The target was the ribonuclease VapC from Spirochaetales.

Target sequence: MEYLCDTNVVGELMRREPDPRLLQWFRTMDRVFISVITVEETLFGLRRKGLVHKEAWFRRFLLGAAEVVPVDGETAAWAGERRGEHAAAGMTRTQADALIAACAWRRGLVVATRNVRDFEGYGLPVFNPFDQR

Starting antibody Fv, numbered sequentially along each chain: VH: EVQLQESGPSLVKPSQTLSLTCSVTGDSVTNHSWSWIRKFPGNKLEYMGYISRFGIPLYHPSLKSRISITRDTSKNQYYLQLNSVTTEDTATYYCASRRRPVWGAGTTVTVSS VL: DIVLTQSPATLSVTPGDSVSLSCRASQSIRKNLHWYQQKSHESPRLLIKYASERASGIPSRFSGSGSGTDFTLSINSVETEDFGMYFCQQNYKRIWTFGGGTKLEIK

This is the structural model for those sequences.
């Protein structure tokens, strides 16, 4: 299985002492995927707080260990359809989470997240790298 | 441009260890994950395993008891070691990157008395 | 263990014919199916990734379709350089598996 990491997993990897379970898992991967949405969210947060060293790390991560998944028309349509279906059923989803899930759908990826409930209901495999089997 | 070249013996006796080297040029061995793949007579392909960019291997479960994949970052090489070979290990062995992917030319190894 | 079953084992065609090759997975692999060409004495060459995306430099006569368990590689108007072996490969799991291959040969 290849994995698409949500924004919070990427945030944890940038910490000085990341959760050792996450790090052990990450080091066995040949690469991880992240949504273009995660790129925007991460750089927004880092630039807003002036975290220059973490920004440098994240740019190296983008060049090496990560592959970025874009949002094309098919990806956007799927995200809108799923988010709309969830809203009609009384479940409010953020646009960002819906687009992240759609990127995982588009490339056949497992969503790696600490917050499994945020990605339930999309029909996608979800994995918590902080809570190993 | 990444290029891969396999090297090692063309003949190995049963019960011995098969050892192969993949020499990588055009990029650092630490920048990618690297595979060993073999093609048996009759054109069946088997993925043997890989070594991650962090030096951590993952192996096919059927080979786990006798396979080792390692690397040497100073020589820009990675290696296959397959213990206790039999004639059923006769194959063409390829090294390959996991991205793009790029394949070596392959090296044929015969296991025979 | 994800088994990929390719059919037919051999296709004999004349240059200019259009052909379809089948790959069937033993379980759903969503869109995680890739197609390779291997000519005699050459290493495998990626043609199609993620069921339908042509790899860089691959002629438009090659196309792929399918998802889940059933996948097709199509070659519109086979050219003389297209003869050789064709393999499907899954990366739904980190340990890849390959199909048994289809040989495309001149009639």
């Amino acid at each position: 299985m290849e994995y698409l990491c949500d924004t919070n997993v990427v945030g944890e990897l940038m910490r000085r002492e990341p959760d050792p379970r996450l790090l052990q898992w990450f080091r066995t991967m040949d690469r991880v995927f992240i949504s273009v949405i995660t790129v925007e969210e991460t750089l927004f947060g880092l630039r807003r707080k002036g975290l220059v060293h973490k920004e440098a790390w994240f740019r190296r991560f983008l060049l090496g260990a990560a592959e970025v998944v874009p949002v094309d028309g098919e990806t956007a349509a799927w995200a809108g359809e799923r988010r709309g279906e969830h809203a009609a059923a009384g479940m409010t989803r953020t646009q960002a989470d819906a687009l992240i899930a759609a990127c995982a759908w588009r490339r056949g990826l497992v969503v790696a997240t600490r917050n499994v409930r945020d990605f339930e209901g999309y029909g996608l495999p979800v994995f918590n790298p902080f809570d190993q089997r | 441009e990444v290029q891969l070249q396999e090297s090692g013996p063309s003949l190995v006796k049963p019960s011995q260890t098969l050892s192969l080297t993949c020499s990588v040029t055009g990029d650092s061995v630490t920048n990618h994950s690297w595979s060993w793949i073999r093609k048996f007579p009759g054109n069946k392909l088997e993925y043997m395993g890989y070594i991650s960019r962090f030096g951590i291997p993952l192996y096919h479960p059927s080979l786990k008891s006798r396979i080792s994949i390692t690397r040497d970052t100073s020589k820009n090489q990675y290696y296959l070691q397959l213990n206790s070979v039999t004639t059923e290990d006769t194959a063409t062995y390829y090294c390959a990157s996991r991205r793009r992917p790029v394949w070596g030319a392959g090296t044929t190894v015969t296991v025979s008395s | 263990d994800i088994v990929l079953t390719q059919s037919p084992a051999t296709l004999s065609v004349t240059p200019g014919d259009s052909v379809s090759l089948s790959c069937r997975a033993s379980q759903s692999i969503r869109k995680n199916l890739h197609w390779y060409q291997q000519k005699s004495h050459e290493s495998p060459r990626l043609l199609i990734k993620y069921a339908s995306e042509r790899a860089s430099g691959i002629p438009s006569r090659f196309s792929g379709s399918g998802s889940g368990t059933d996948f097709t590689l199509s070659i519109n108007s086979v050219e003389t350089e297209d003869f050789g072996m064709y393999f499907c490969q899954q990366n739904y799991k980190r340990i890849w598996t390959f199909g048994g291959g289809t040989k495309l040969e001149i009639k």

All structures and binding outcomes here were computed predictions, not measurements.

## Candidate 1: light-chain 31

Light-chain Lys31Arg left the binder about as potent, by prediction, as the starting design, which remained the template for further mutations. The arginine formed a salt bridge with target Glu74 but, like the lysine, sat close to target Arg106. Lingering repulsion may have limited the benefit.

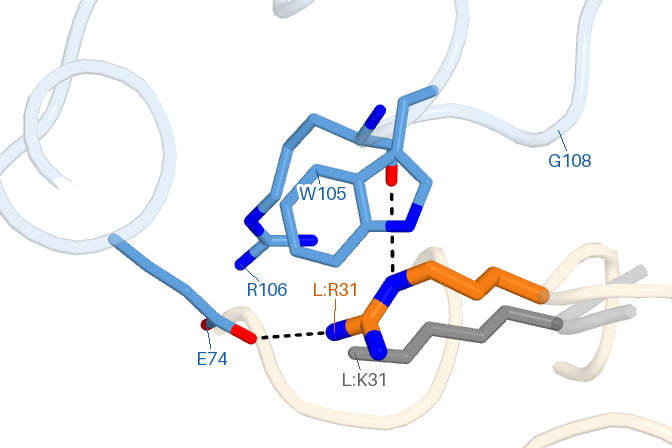
Light-chain Lys31Arg, with the old side chain gray, the new one orange, and target residues including Glu74 and Arg106 blue. Dashes in these pictures mark polar contacts in a single prediction; only those that persist from model to model count as bonds in the text.

## Candidate 2: heavy-chain 50 and 53

The computed verdict on heavy-chain Tyr50Asn with Arg53Tyr was essentially no change. Asn50 hydrogen-bonded to target Asp30, which the tyrosine had only grazed. Meanwhile, Tyr53 lay against target Gly64 and Ala65 but lacked the arginine's hydrogen bond to the Asp30 backbone, so the changes may have cancelled out.

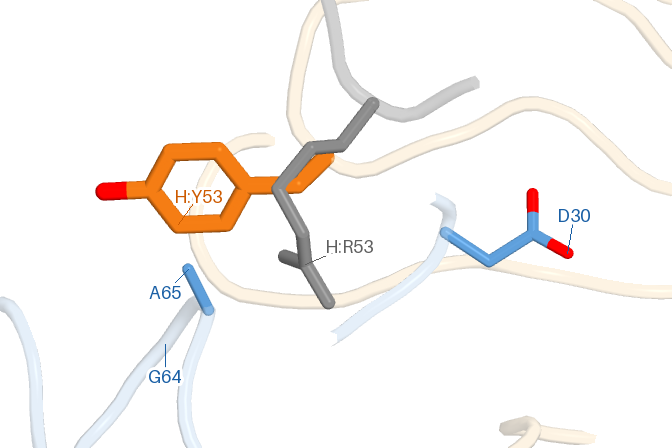
Heavy-chain Arg53Tyr beside target Asp30, Gly64 and Ala65.

## Candidate 3: heavy-chain 50

With heavy-chain Tyr50Leu, the complex was predicted to form far more readily, and this became the template. Both side chains only brushed target Asp30, so their direct contacts did not explain the gain. However, light-chain Arg94 acquired a salt bridge to that aspartate, suggesting that leucine let the partners settle differently.

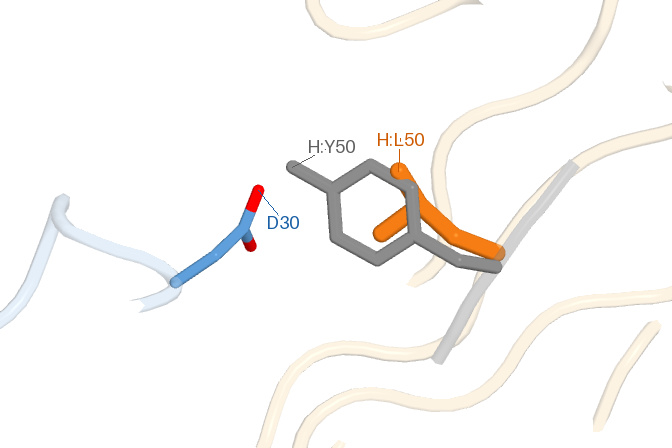
Heavy-chain Tyr50Leu near target Asp30, with the old binder overlaid on the new pose.

## Candidate 4: light-chain 30

Next came light-chain Arg30Tyr, which enhanced modelled binding and was kept. The arginine had rested against target Gly108 and Pro125, whereas the tyrosine covered Arg107 and Gly108. An uncharged ring plausibly suited this positive patch better. Elsewhere, heavy-chain Leu50 and Ser52 closed in on target Asp30.

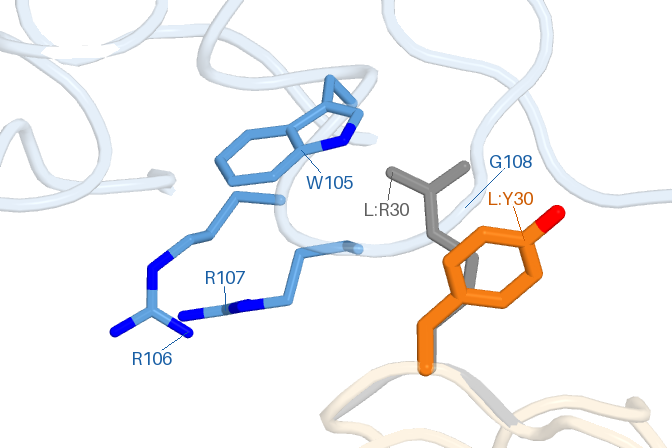
Light-chain Arg30Tyr near target Arg107 and Gly108, with the old binder overlaid on the new pose.

## Candidate 5: heavy-chain 53, light-chain 50

Heavy-chain Arg53Ser with light-chain Tyr50Gln made the binder far less potent in the prediction. The short serine lost hold of target Ala65. The glutamine hydrogen-bonded to target Arg107 but gave up the tyrosine's packing and hydrogen bond with target Glu67. Either mutation could have been responsible, and neither was kept.

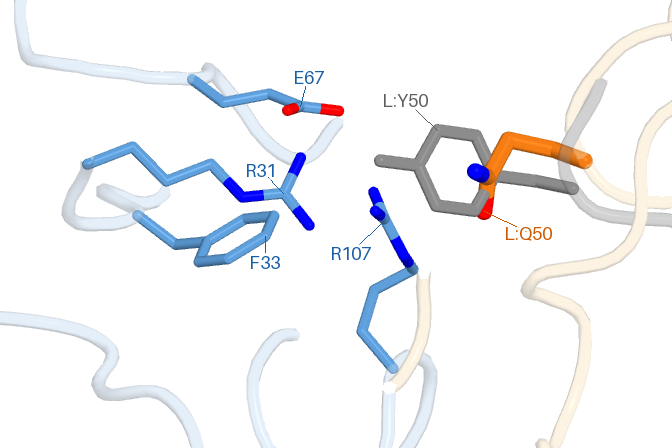
Light-chain Tyr50Gln beside target Glu67 and Arg107.

## Candidate 6: heavy-chain 54

The call for heavy-chain Phe54Ala was a loss of predicted binding, so the template stood. The phenylalanine had nestled against target Phe26 and Arg27, while alanine scarcely reached Arg27. Removing the ring probably cost useful packing.

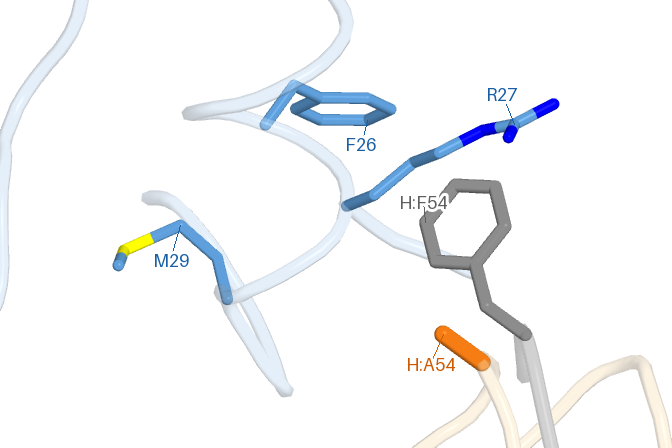
Heavy-chain Phe54Ala near target Phe26, Arg27 and Met29.

## Candidate 7: heavy-chain 27

After heavy-chain Asp27Glu, the modelled complex formed about as readily as before. Neither acid held a steady contact with the target, so the extra length apparently offered nothing, and the template kept its aspartate.

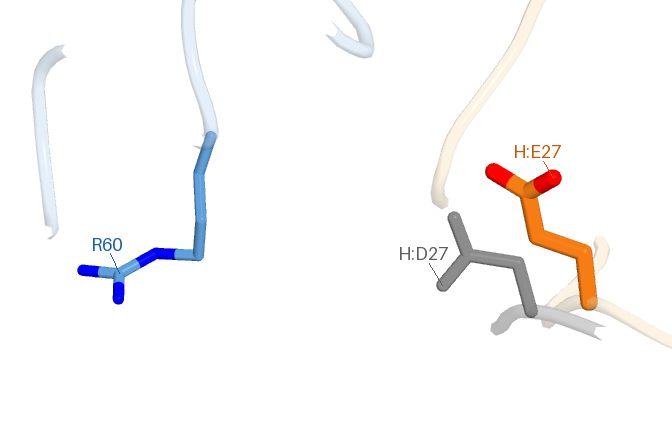
Heavy-chain Asp27Glu shown with target Arg60.

## Candidate 8: heavy-chain 27 and 53, light-chain 92

This candidate combined heavy-chain Asp27Asn and Arg53His with light-chain Tyr92Glu. Predicted binding fell sharply, and the set was dropped. In the template, Arg53 had touched target Ala65, and Tyr92 had covered target Gly108. The mutant could not be placed reliably on the target, leaving the cause unresolved.

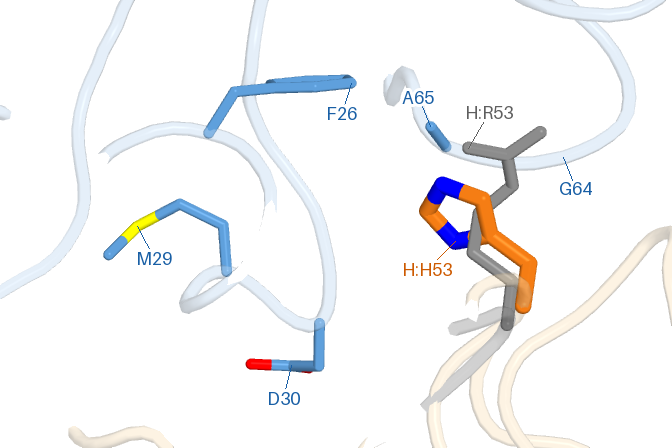
Heavy-chain Arg53His shown with target Phe26, Asp30 and Ala65.

## Candidate 9: light-chain 30

Light-chain Tyr30His left the binder's expected potency about the same, and the tyrosine stayed. Histidine lay against target Arg107 and Gly108 just as tyrosine had, suggesting that either flat, largely neutral ring could serve here.

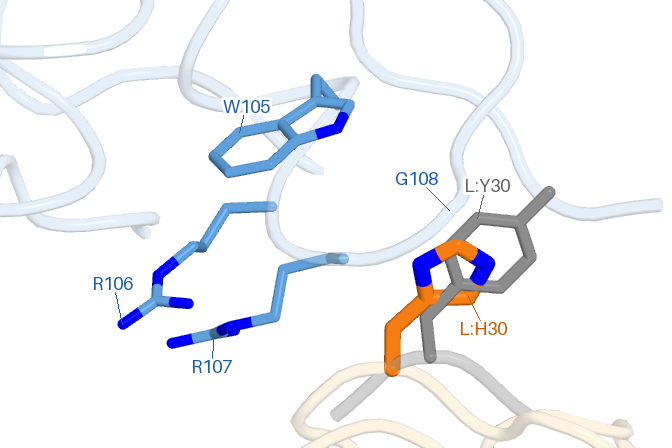
Light-chain Tyr30His beside target Arg107 and Gly108.

## Candidate 10: light-chain 30 again

For light-chain Tyr30Asp, the computed result was a large loss, and the template was retained. An acid might seem a natural partner for target Arg107, but it meant removing the ring that covered that residue and Gly108. Lost packing was only a possible explanation, since the new binding arrangement was uncertain.

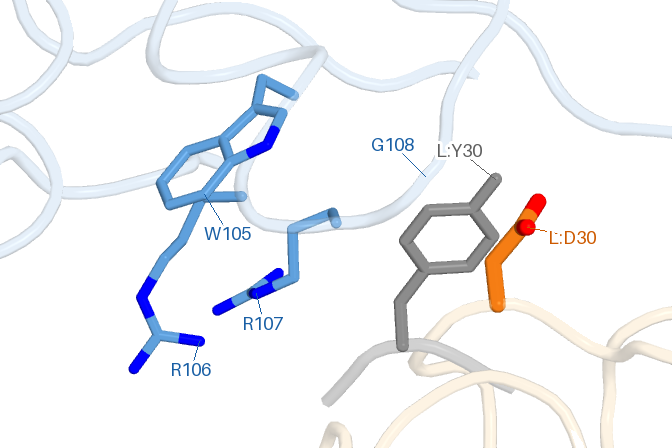
Light-chain Tyr30Asp shown with target Arg107 and Gly108.

## Candidate 11: heavy-chain 53 and 99

With heavy-chain Arg53Phe and Arg99Thr, the complex was predicted to form more readily, and both entered the template. Where Arg53 had touched target Ala65, Phe53 also reached Phe26, Met29 and Asp30, a largely nonpolar patch suited to an aromatic ring.

Arg99 had hydrogen-bonded to the target backbone at Leu62, Leu63 and Ala66. Thr99 instead bonded to the backbone of target Gly64 and fitted against Arg31 and Glu67. Because the mutations arrived together, neither could take sole credit.

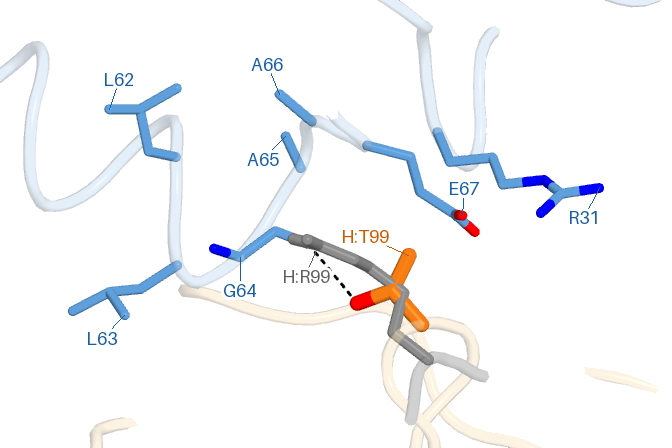
Heavy-chain Arg99Thr among target Arg31, Gly64 and Glu67.

## Candidate 12: heavy-chain 27, light-chain 32 and 50

Here heavy-chain Asp27Tyr joined light-chain Asn32Arg and Tyr50Phe. Modelled binding was largely unaffected, and none was kept. Tyr27 gained hydrogen bonds to the target backbone at Arg60 and Gly64, and Arg32 formed a salt bridge with target Glu2.

Those gains may have been offset. Arg32 approached the positive target Arg31, Phe50 lacked the hydroxyl that had bonded to target Glu67, and heavy-chain Arg98 lost its own bridge to Glu2.

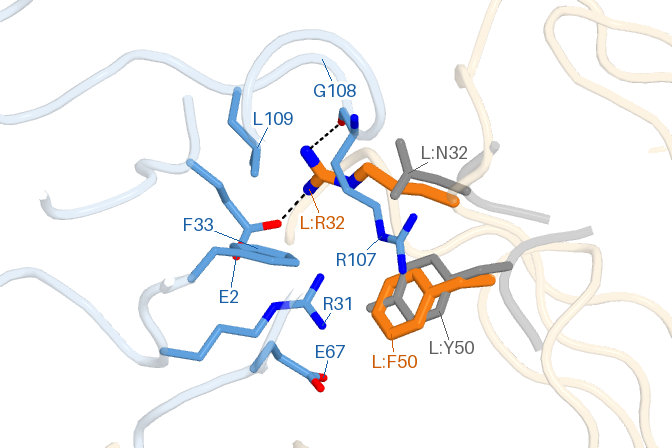
Light-chain Asn32Arg and Tyr50Phe among target Glu2, Arg31, Phe33, Glu67 and Arg107.

## Candidate 13: heavy-chain 31, 33 and 53

Heavy-chain Asn31Ser, Ser33Val and Phe53Trp rendered the binder far less potent by prediction and were discarded. Ser31 lost the asparagine's hydrogen bonds to target Arg60, and Val33 lost the serine's bond to the target Asp30 backbone. The bulkier Trp53 traded target Met29 and Asp30 for Trp57 and Phe61. Any of these could have contributed.

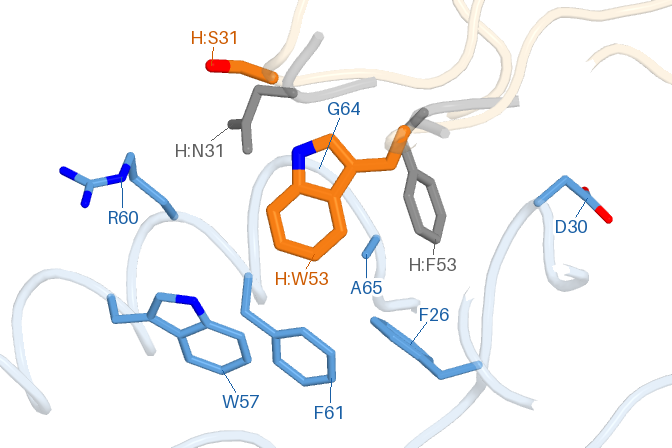
Heavy-chain Phe53Trp and Asn31Ser near target Phe26, Trp57, Arg60 and Phe61.

## Candidate 14: heavy-chain 54, light-chain 31 and 93

The verdict on heavy-chain Phe54Ala with light-chain Lys31Gln and Lys93Gly was a predicted gain, and all were carried forward. Gln31 kept the contact with target Arg106 without the lysine's repelling charge, and it hydrogen-bonded to target Arg107. Position 93 only skimmed target Glu2 before and after.

Ala54 touched target Arg27 but no longer Phe26. Since that mutation had hurt on its own in an earlier template, the light-chain changes may have outweighed it, or its cost may have shrunk beside Phe53.

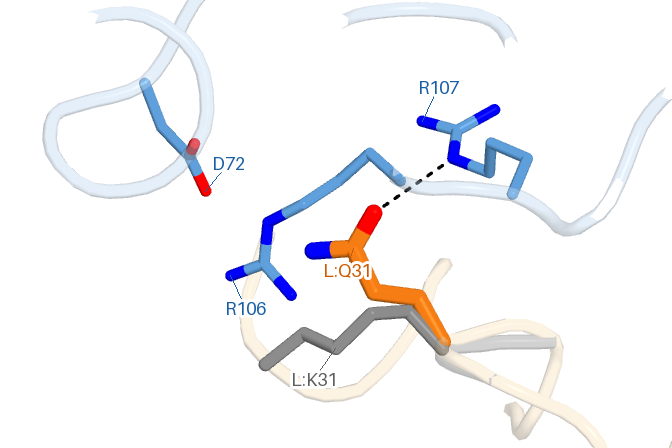
Light-chain Lys31Gln near target Asp72, Arg106 and Arg107.

## Candidate 15: heavy-chain 56

Following heavy-chain Ile56Thr, the complex was expected to form about as readily, and the template was unchanged. Both residues made only glancing contact with target Arg27, which probably explained why the added polarity mattered little.

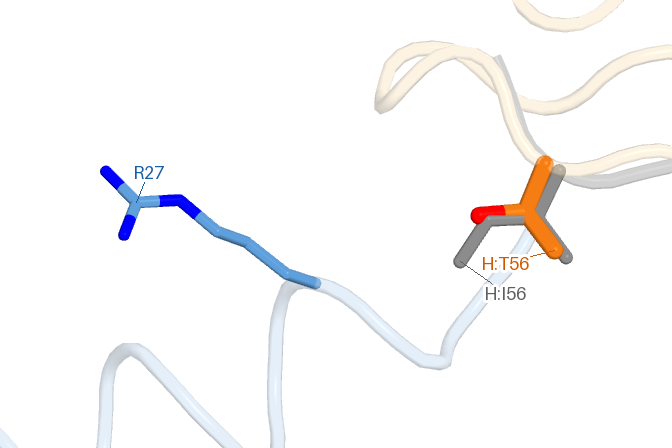
Heavy-chain Ile56Thr near target Arg27.

## Candidate 16: heavy-chain 52

This candidate carried heavy-chain Ser52Val, which greatly diminished predicted binding and was dropped. Valine kept the serine's contact with target Asp30 and added Met29, while heavy-chain Phe53 also gained contacts. None of this explained the loss, though a branched, nonpolar group may have been a poor neighbour for the charged aspartate.

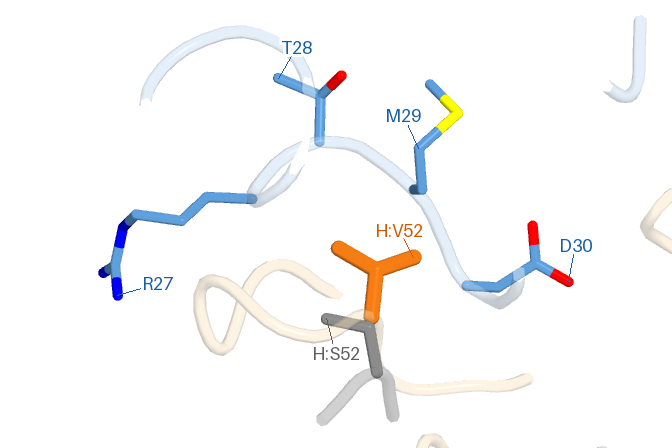
Heavy-chain Ser52Val beside target Met29 and Asp30.

## What the predictions favored

Candidate 14 was the best design, with a confidently modelled interface and far better predicted binding than the start. It carried heavy-chain Tyr50Leu, Arg53Phe, Phe54Ala and Arg99Thr, plus light-chain Arg30Tyr, Lys31Gln and Lys93Gly.

Final sequence: VH: EVQLQESGPSLVKPSQTLSLTCSVTGDSVTNHSWSWIRKFPGNKLEYMGLISFAGIPLYHPSLKSRISITRDTSKNQYYLQLNSVTTEDTATYYCASRTRPVWGAGTTVTVSS VL: DIVLTQSPATLSVTPGDSVSLSCRASQSIYQNLHWYQQKSHESPRLLIKYASERASGIPSRFSGSGSGTDFTLSINSVETEDFGMYFCQQNYGRIWTFGGGTKLEIK

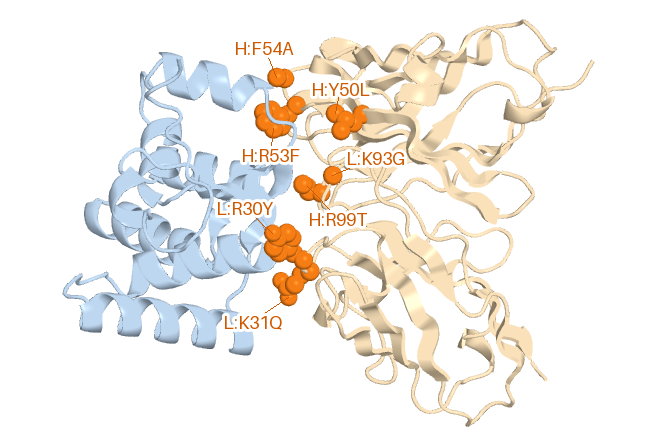
The final complex, with the target pale blue, the binder pale orange and the mutated side chains as orange spheres.

Around target Asp30, the predictions favored salt bridges from heavy-chain Arg98 and light-chain Arg94, alongside leucine at heavy-chain 50 and small, polar serines at 33 and 52. Nearby, they favored pairing heavy-chain Phe53, on the nonpolar patch of target Phe26, Met29 and Ala65, with heavy-chain Thr99, bonded to the target backbone.

Along the positive stretch from target Arg106 to Gly108, they preferred neutral light-chain partners: a tyrosine or histidine ring at 30 and, as part of a combined change, glutamine at 31. The best design also kept light-chain Tyr50, whose hydroxyl could reach target Glu67.

The clearest things to avoid, by prediction, were aspartate at light-chain 30 and valine at heavy-chain 52. Combinations placing serine, histidine or tryptophan at heavy-chain 53 also fared poorly, and extra contacts alone did not guarantee better computed binding.